User: A lone tryptophan marks a mostly helical site on cytochrome B561 from Pseudomonadota. What suits a nanobody there?

Target, possibly a single domain: MLNSTAQIETSNPSRLIRRLCKHWSHKFEVSFDDQQGRIAFGEAQCLLTAGTGSLTAQVQTEDEAQLTRMETVVADHLQRMSADETFNFVWQR

Starting nanobody: EVQLVESGGGLVQPGGSLTLSCAASGSSVSDGYMAWYRQAPGKKRELVAGIAGTGITSYADSVKGRFTISRDNAKNSVYLQMNSLRAEDTAVYYCAVFYDPPNLYAHWGQGTLVTVSS

Predicted complex (target, then binder):
């Protein structure tokens, strides 16, 4: 299982967790509250953790190509869910 | 339902350039994660580059700085600009679309051959 993590600055990490988790809840198994979110994509998953002024996103996948795709897709969706914030994703493996 | 057709492959000398194109039909790809994969003989198919709906891109380490992926949603198309080509870039290149992140199922094109040789 491969892992990648990015932390972004945001004024409302709980809102991003709620919006992303609700967006995918109709298709995937999802659980969340104001502090944490988990979205299951079969063998892969995305974990979201709220911090003070920050959101940490972690993706876990079976292979490197899937990991790269998931990093890009999660970043894209978080950017779509923001109101007026622009995020800079730096993924650490 | 969606059909992907690659073009632009061919024979090129080391150091040369090619632009690959992938035209989609049957369905819009504007919300999809689009990618280029390649497969050399006897090797596994590998991700080369990907581009998401808002234009966020990713690249394999072996092609960073040399290849550029782009999309034109009005033409329902994705492109791969390949510069500074090397013999190791020789492969069949495939276009793929993944709908609904993190969709594990891709729709694939038939591939276009790129040969880098003197």
């Amino acid at each position: 299982m491969l892992n990648s993590t990015a932390q972004i600055e945001t004024s409302n990490p709980s809102r991003l967790i709620r919006r992303l988790c609700k967006h995918w809840s109709h298709k995937f198994e999802v659980s969340f509250d104001d502090q944490q979110g988990r979205i299951a994509f079969g063998e892969a998953q995305c974990l979201l953790t709220a911090g003070t002024g920050s959101l940490t996103a972690q993706v876990q996948t079976e292979d490197e190509a899937q990991l790269t795709r998931m990093e890009t897709v999660v970043a894209d969706h978080l950017q779509r869910m923001s109101a007026d914030e622009t995020f800079n994703f730096v993924w650490q493996r | 339902e969606v059909q992907l057709v690659e073009s632009g492959g061919g024979l090129v000398q080391p150091g040369g350039s090619l632009t690959l194109s992938c035209a989609a039909s049957g369905s819009s790809v504007s919300d999809g994660y689009m990618a280029w994969y390649r497969q050399a003989p006897g090797k596994k198919r590998e991700l080369v580059a990907g581009i998401a709906g808002t234009g966020i891109t990713s690249y394999a380490d072996s092609v960073k700085g040399r290849f550029t992926i782009s999309r034109d949603n009005a033409k329902n198309s994705v492109y791969l600009q390949m510069n500074s080509l090397r013999a190791e870039d020789t492969a069949v290149y495939y276009c793929a679309v993944f709908y609904d992140p993190p969709n594990l199922y891709a729709h694939w094109g038939q591939g276009t051959l790129v040969t880098v040789s003197s």

Expert: All structures and binding effects here are computed, not measured. Each step is compared with the reference, the best design so far, and numbering is sequential along each chain.

User: Estimate whether Y33M+L104W, in CDR1 and CDR3, improves, impairs or maintains binding.

Expert: The starting nanobody has no reliable pose, so its Tyr33 and Leu104 contacts are unknown. The pair likely impairs predicted binding. The variant cannot be placed either, leaving the loss unexplained.

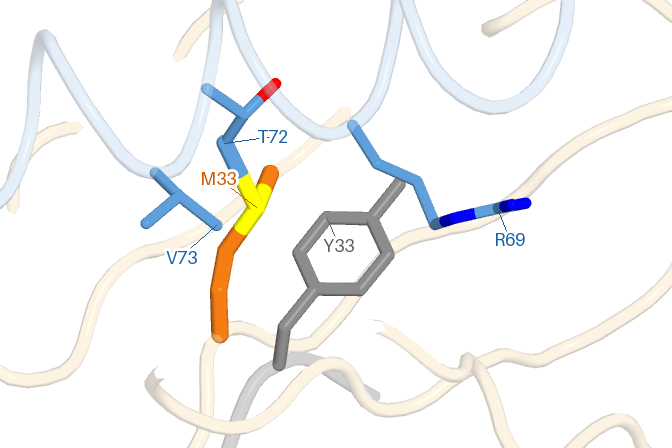
Y33M near target Arg69, Thr72 and Val73, with the old side chain gray, the new one orange and target residues blue. In every panel, a dashed line is a polar contact in that particular model; a bond that most other predictions lack is treated as absent in the text.

User: Does the variant with only L104F hold the target more tightly?

Expert: Seemingly not; its predicted grip stays similar. The pose remains uncertain, and Leu104 stays.

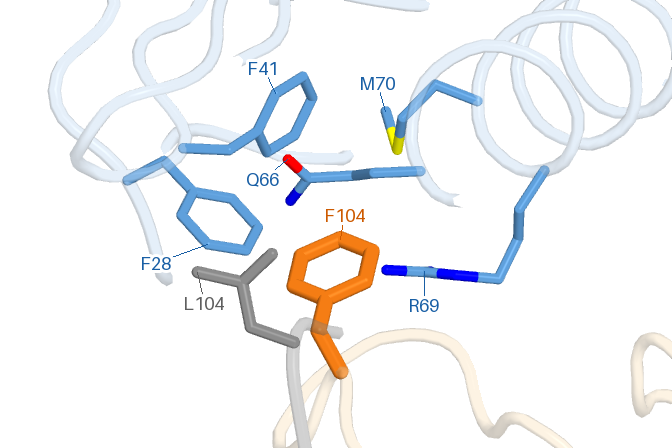
L104F near target Phe28, Phe41 and Met70.

User: Does T54G, in CDR2, make this a weaker binder?

Expert: Thr54 has no dependable contacts to judge from. The prediction is no, a far stronger one, and it becomes the reference. A pose emerges in which the Gly54 backbone hydrogen-bonds to target Asp76. Removing the branched side chain may let the loop settle against the helix.

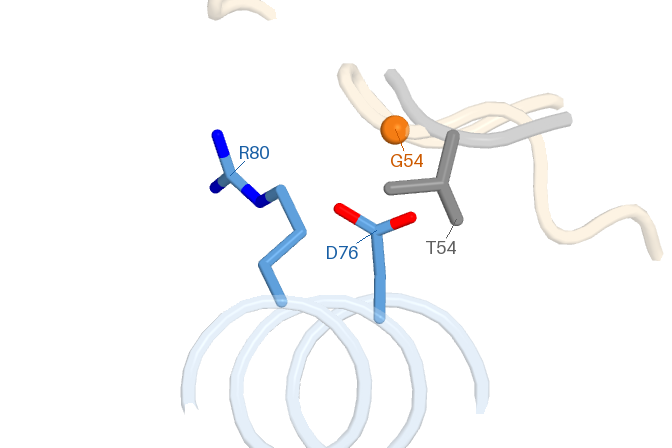
T54G near target Asp76 and Arg80.

User: CDR3's Phe98 rests against target Arg69. Is it correct that F98Y outperforms the reference?

Expert: It is predicted to, and is carried forward. Tyr98 keeps that packing and adds a hydrogen bond to Arg69, which probably outweighs binder Pro101 losing touch with target Met70.

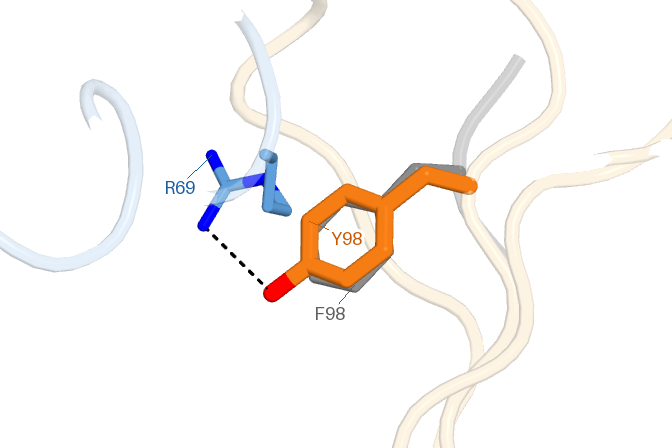
F98Y beside target Arg69.

User: Asp100 lies against target Lys27 in a salt bridge. Quick question: does D100E bind better?

Expert: Yes, predicted binding goes up, and the replacement is kept. Glu100 retains the bridge, while binder Pro101 and Asn103 now meet target Met70. The longer acid may give CDR3 room to settle.

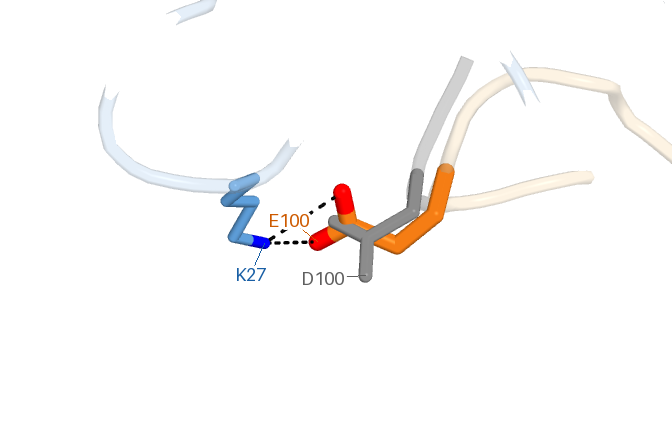
D100E beside target Lys27.

User: CDR2's Ser58 hydrogen-bonds to target Thr72, and Leu104 grazes target Gln66 and Arg69. Would S58N+L104R outcompete the reference?

Expert: Plausibly yes, as modelled, so both carry forward. Asn58 keeps the bond and adds packing against target Thr68, while Arg104 brushes target Glu43, Gln66 and Arg69. Either the packing or charge attraction to Glu43 could help; this step cannot separate them.

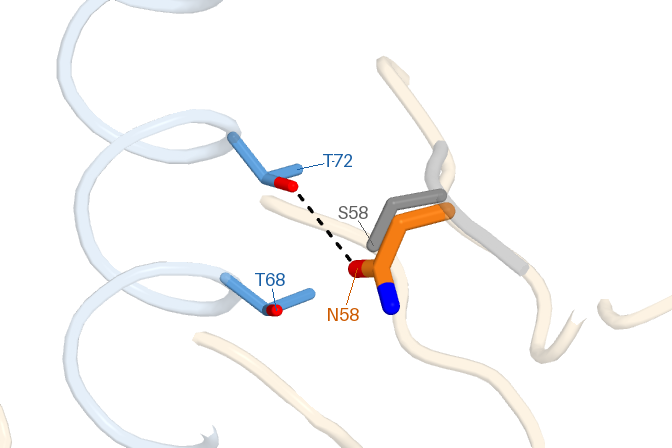
S58N near target Thr68 and Thr72.

User: Gly54 bonds to target Asp76 through its backbone. Estimate how G54M affects binding.

Expert: It likely maintains predicted binding, so glycine stays. Met54 keeps the bond and leans on target Asp76 and Arg80, and binder Gly53 also bonds to Asp76, without clear benefit. Since a long side chain fits, threonine's drawback may be its branching near the backbone.

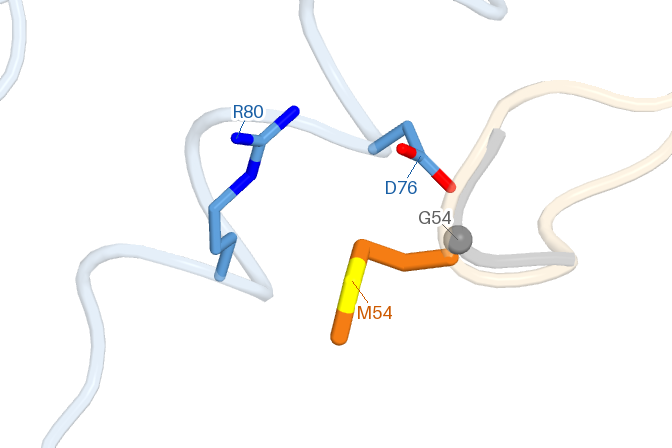
G54M near target Asp76 and Arg80.

User: Pro102 sits against target Phe41 and Glu43, its backbone bonded to Gln66. Does P102A hold on more tightly?

Expert: Seemingly not; its modelled grip loosens. Ala102 keeps only Phe41, and binder Tyr37 loses a hydrogen bond to target Arg69. New contacts from binder Pro101 apparently fail to compensate in this version of the loop.

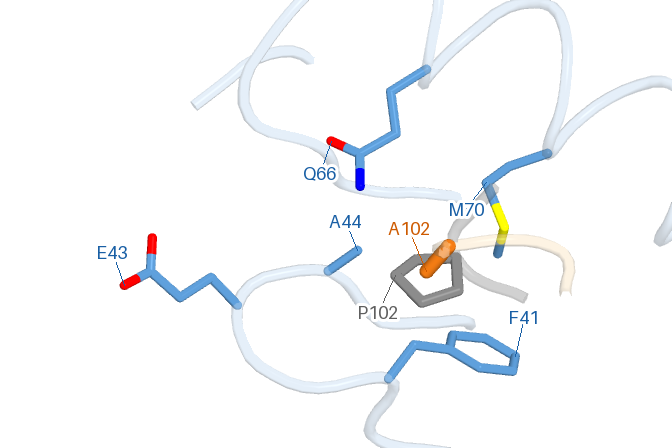
P102A near target Phe41, Glu43 and Gln66.

User: Asn103 contacts target Arg69 and Met70, with a backbone bond to the former. Does N103G weaken the binder?

Expert: Yes, it is predicted to be weaker. Gly103 keeps the bond but loses the packing, and binder Glu100 loses its bridge to target Lys27. With its present neighbours, glycine may leave the loop too loose.

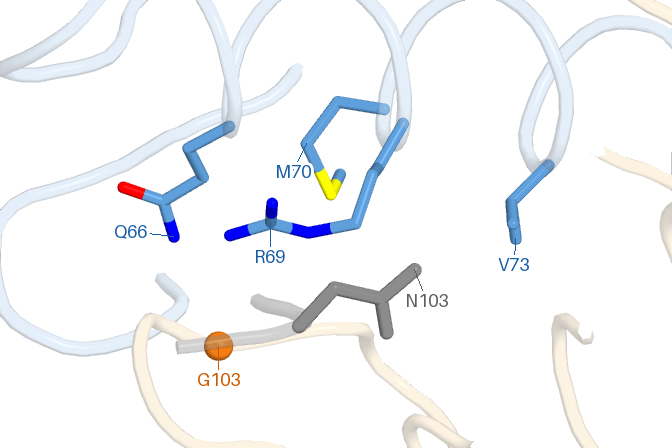
N103G near target Arg69 and Met70.

User: Tyr98 both packs against and hydrogen-bonds to target Arg69. Is it fair to say Y98Q outperforms the reference?

Expert: No, it is expected to underperform. Gln98 still touches Arg69 without that bond, and binder Tyr37 and Asn103 lose their bonds to it too. The ring probably helps position the arginine.

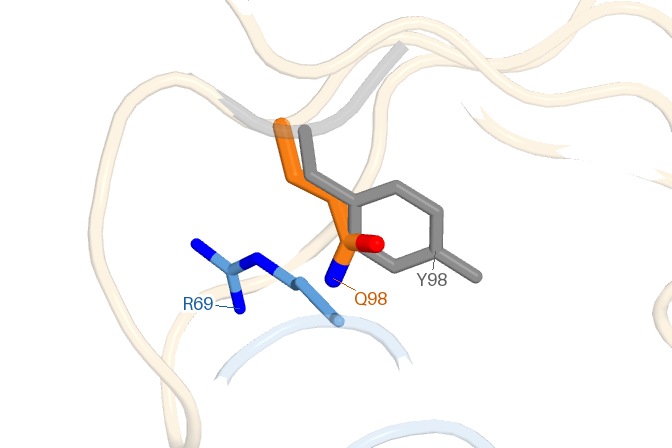
Y98Q beside target Arg69.

User: Gly53 skims target Asp76, Gly54 bonds to it, and Pro101 nestles among target Trp24, Phe28, Phe41 and Met70. Does G53Y+G54R+P101K bind better?

Expert: No, predicted binding is far worse. Tyr53 only skims Asp76, while Arg54 keeps the bond and lies against Asp76 and target Arg80. Lys101 touches just target Lys27 and Phe28. A charge may suit that hydrophobic cluster poorly, but no single replacement can be blamed.

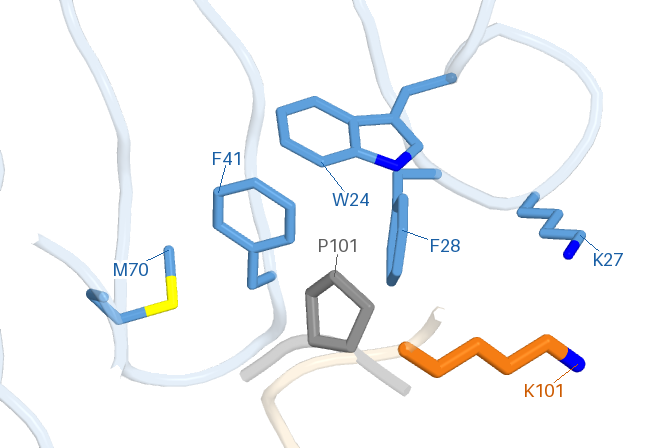
P101K near target Trp24, Lys27, Phe28, Phe41 and Met70.

User: Tyr99 has no lasting target contact, Pro102 meets target Phe41, Glu43 and Gln66, and Asn103 meets target Arg69 and Met70. Would Y99E+P102A+N103G outcompete the reference?

Expert: Yes, the prediction is that it would, and it becomes the reference. Glu99 has no steady partner either, but Ala102 now tucks among target Trp24, Phe28, Phe41 and Met70. Gly103 keeps its backbone bond to Arg69, and binder Glu100 gains a hydrogen bond to Trp24. Two of these replacements are unfavorable alone, so the three probably reseat the loop together.

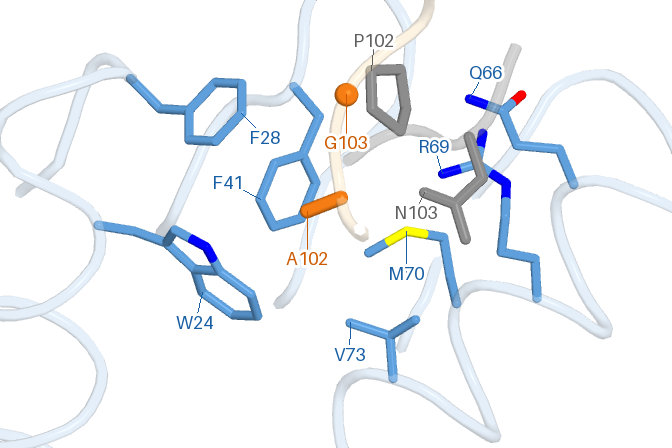
P102A+N103G near target Trp24, Phe28, Phe41, Arg69 and Met70.

User: Tyr33 lies across target Arg69, Thr72 and Val73. Estimate the effect of Y33T.

Expert: It likely impairs computed binding. Thr33 scarcely reaches Arg69 and Val73, and framework Leu47 leaves target Ala65 and Thr68. New hydrogen bonds from binder Ser30 and Asp31 apparently cannot replace the ring's broad packing.

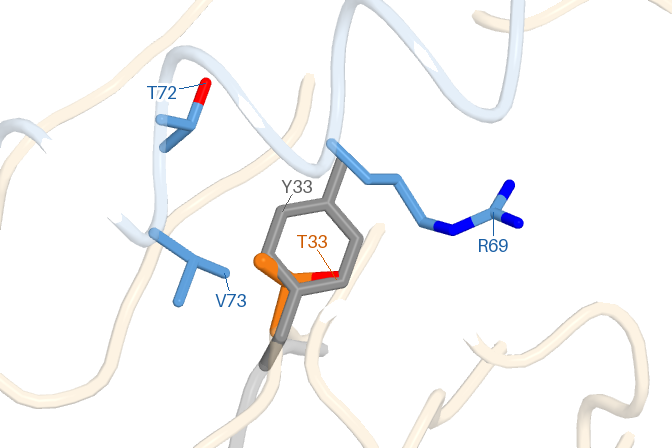
Y33T near target Arg69, Thr72 and Val73.

User: Pro101 now rests on target Val73 and His77, its backbone bonded to Arg69. Does P101Y hold on more tightly?

Expert: Seemingly not; the predicted grip loosens. Tyr101 lies against target Lys27 instead, and binder Glu100 loses its bond to target Trp24. Proline's rigidity may be what shapes this turn.

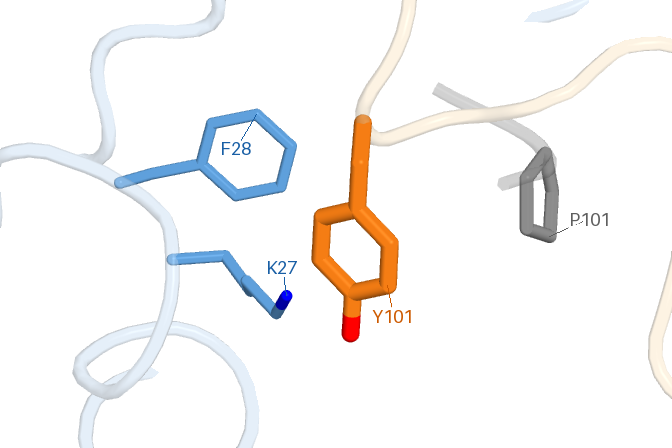
P101Y near target Lys27 and Phe28, with the old binder laid onto the new pose.

User: Asn58 touches target Thr68 and bonds to Thr72. Does N58S make the binder weaker?

Expert: No, predicted binding is about unchanged, and Asn58 stays. Ser58 keeps the hydrogen bond, so the Thr68 packing seems dispensable. That hints that L104R supplies the earlier paired gain, although CDR3 has since changed.

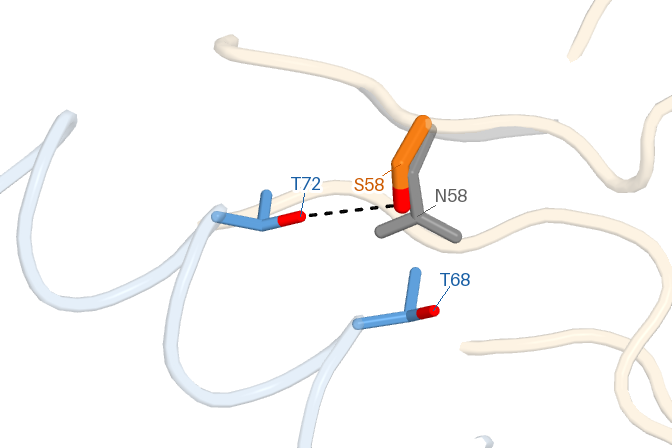
N58S near target Thr68 and Thr72.

User: With Pro101 still meeting target Arg69, Val73 and His77, is it correct that P101V outperforms the reference?

Expert: No, it underperforms in the prediction. Val101 finds no stable partner, and binder Ala102 loses target Trp24. Hydrophobicity alone seems insufficient, again suggesting a role for proline's backbone constraint.

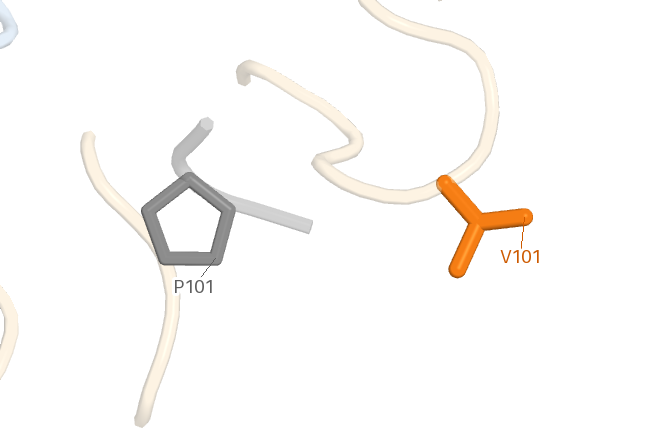
P101V with the old binder laid onto the new pose and no target residue close enough to draw.

User: CDR2's Ala52 sits against target Asp76. Does A52Y improve binding?

Expert: No, it is predicted to bind far worse. No reliable pose remains, so contacts cannot explain it, though a bulky ring may crowd the helix.

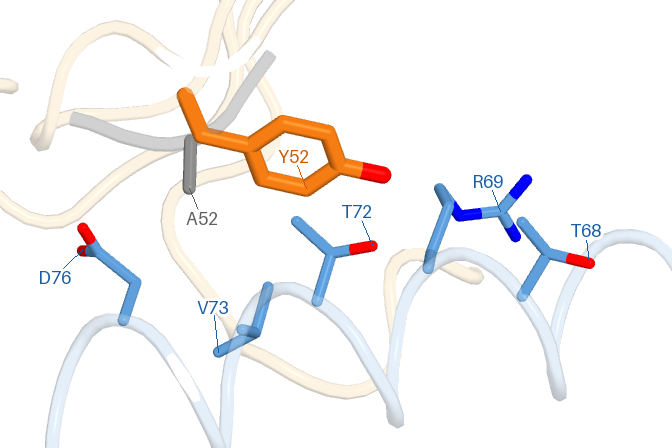
A52Y near target Thr72, Val73 and Asp76.

User: Which design comes out best overall?

Expert: The one carrying T54G+S58N+F98Y+Y99E+D100E+P102A+N103G+L104R. It has a confidently modelled interface and is predicted to bind far better than the start.

Final nanobody: EVQLVESGGGLVQPGGSLTLSCAASGSSVSDGYMAWYRQAPGKKRELVAGIAGGGITNYADSVKGRFTISRDNAKNSVYLQMNSLRAEDTAVYYCAVYEEPAGRYAHWGQGTLVTVSS

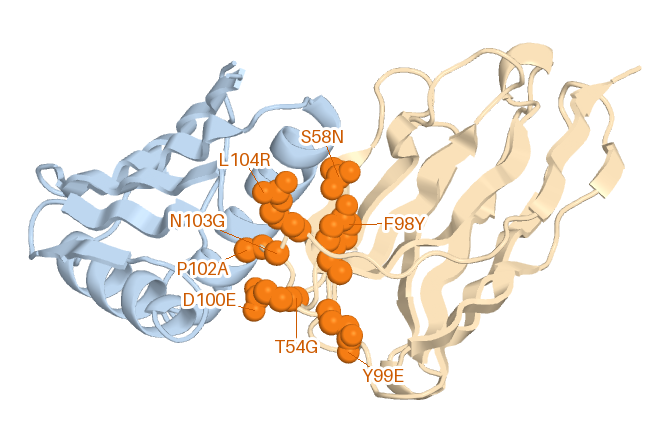
The final complex, with the target pale blue, the binder pale orange and side chains that differ from the start as orange spheres.

User: What does this target want from a binder?

Expert: Along the helix bearing target Arg69, Thr72 and Asp76, the predictions favor tyrosines at binder positions 33 and 98, both lying against the arginine. They also favor a close-fitting CDR2: small Ala52, glycine or flexible methionine at 54 with a backbone bond to Asp76, hydrophobic Ile56, and asparagine or serine at 58 to bond to Thr72. Framework Leu47 adds packing.

In CDR3, they favor Glu100 reaching target Lys27 and Trp24, rigid Pro101, and Ala102 in the cluster of target Trp24, Phe28, Phe41 and Met70. Binder Pro101 and Gly103 hold target Arg69 through their backbones.

They disfavor bulk at 52, threonine at 54, losing the ring at 33 or 98, and replacing Pro101. Ala102 and Gly103 are favored together with Glu99 but not singly, so this loop is best judged as a unit.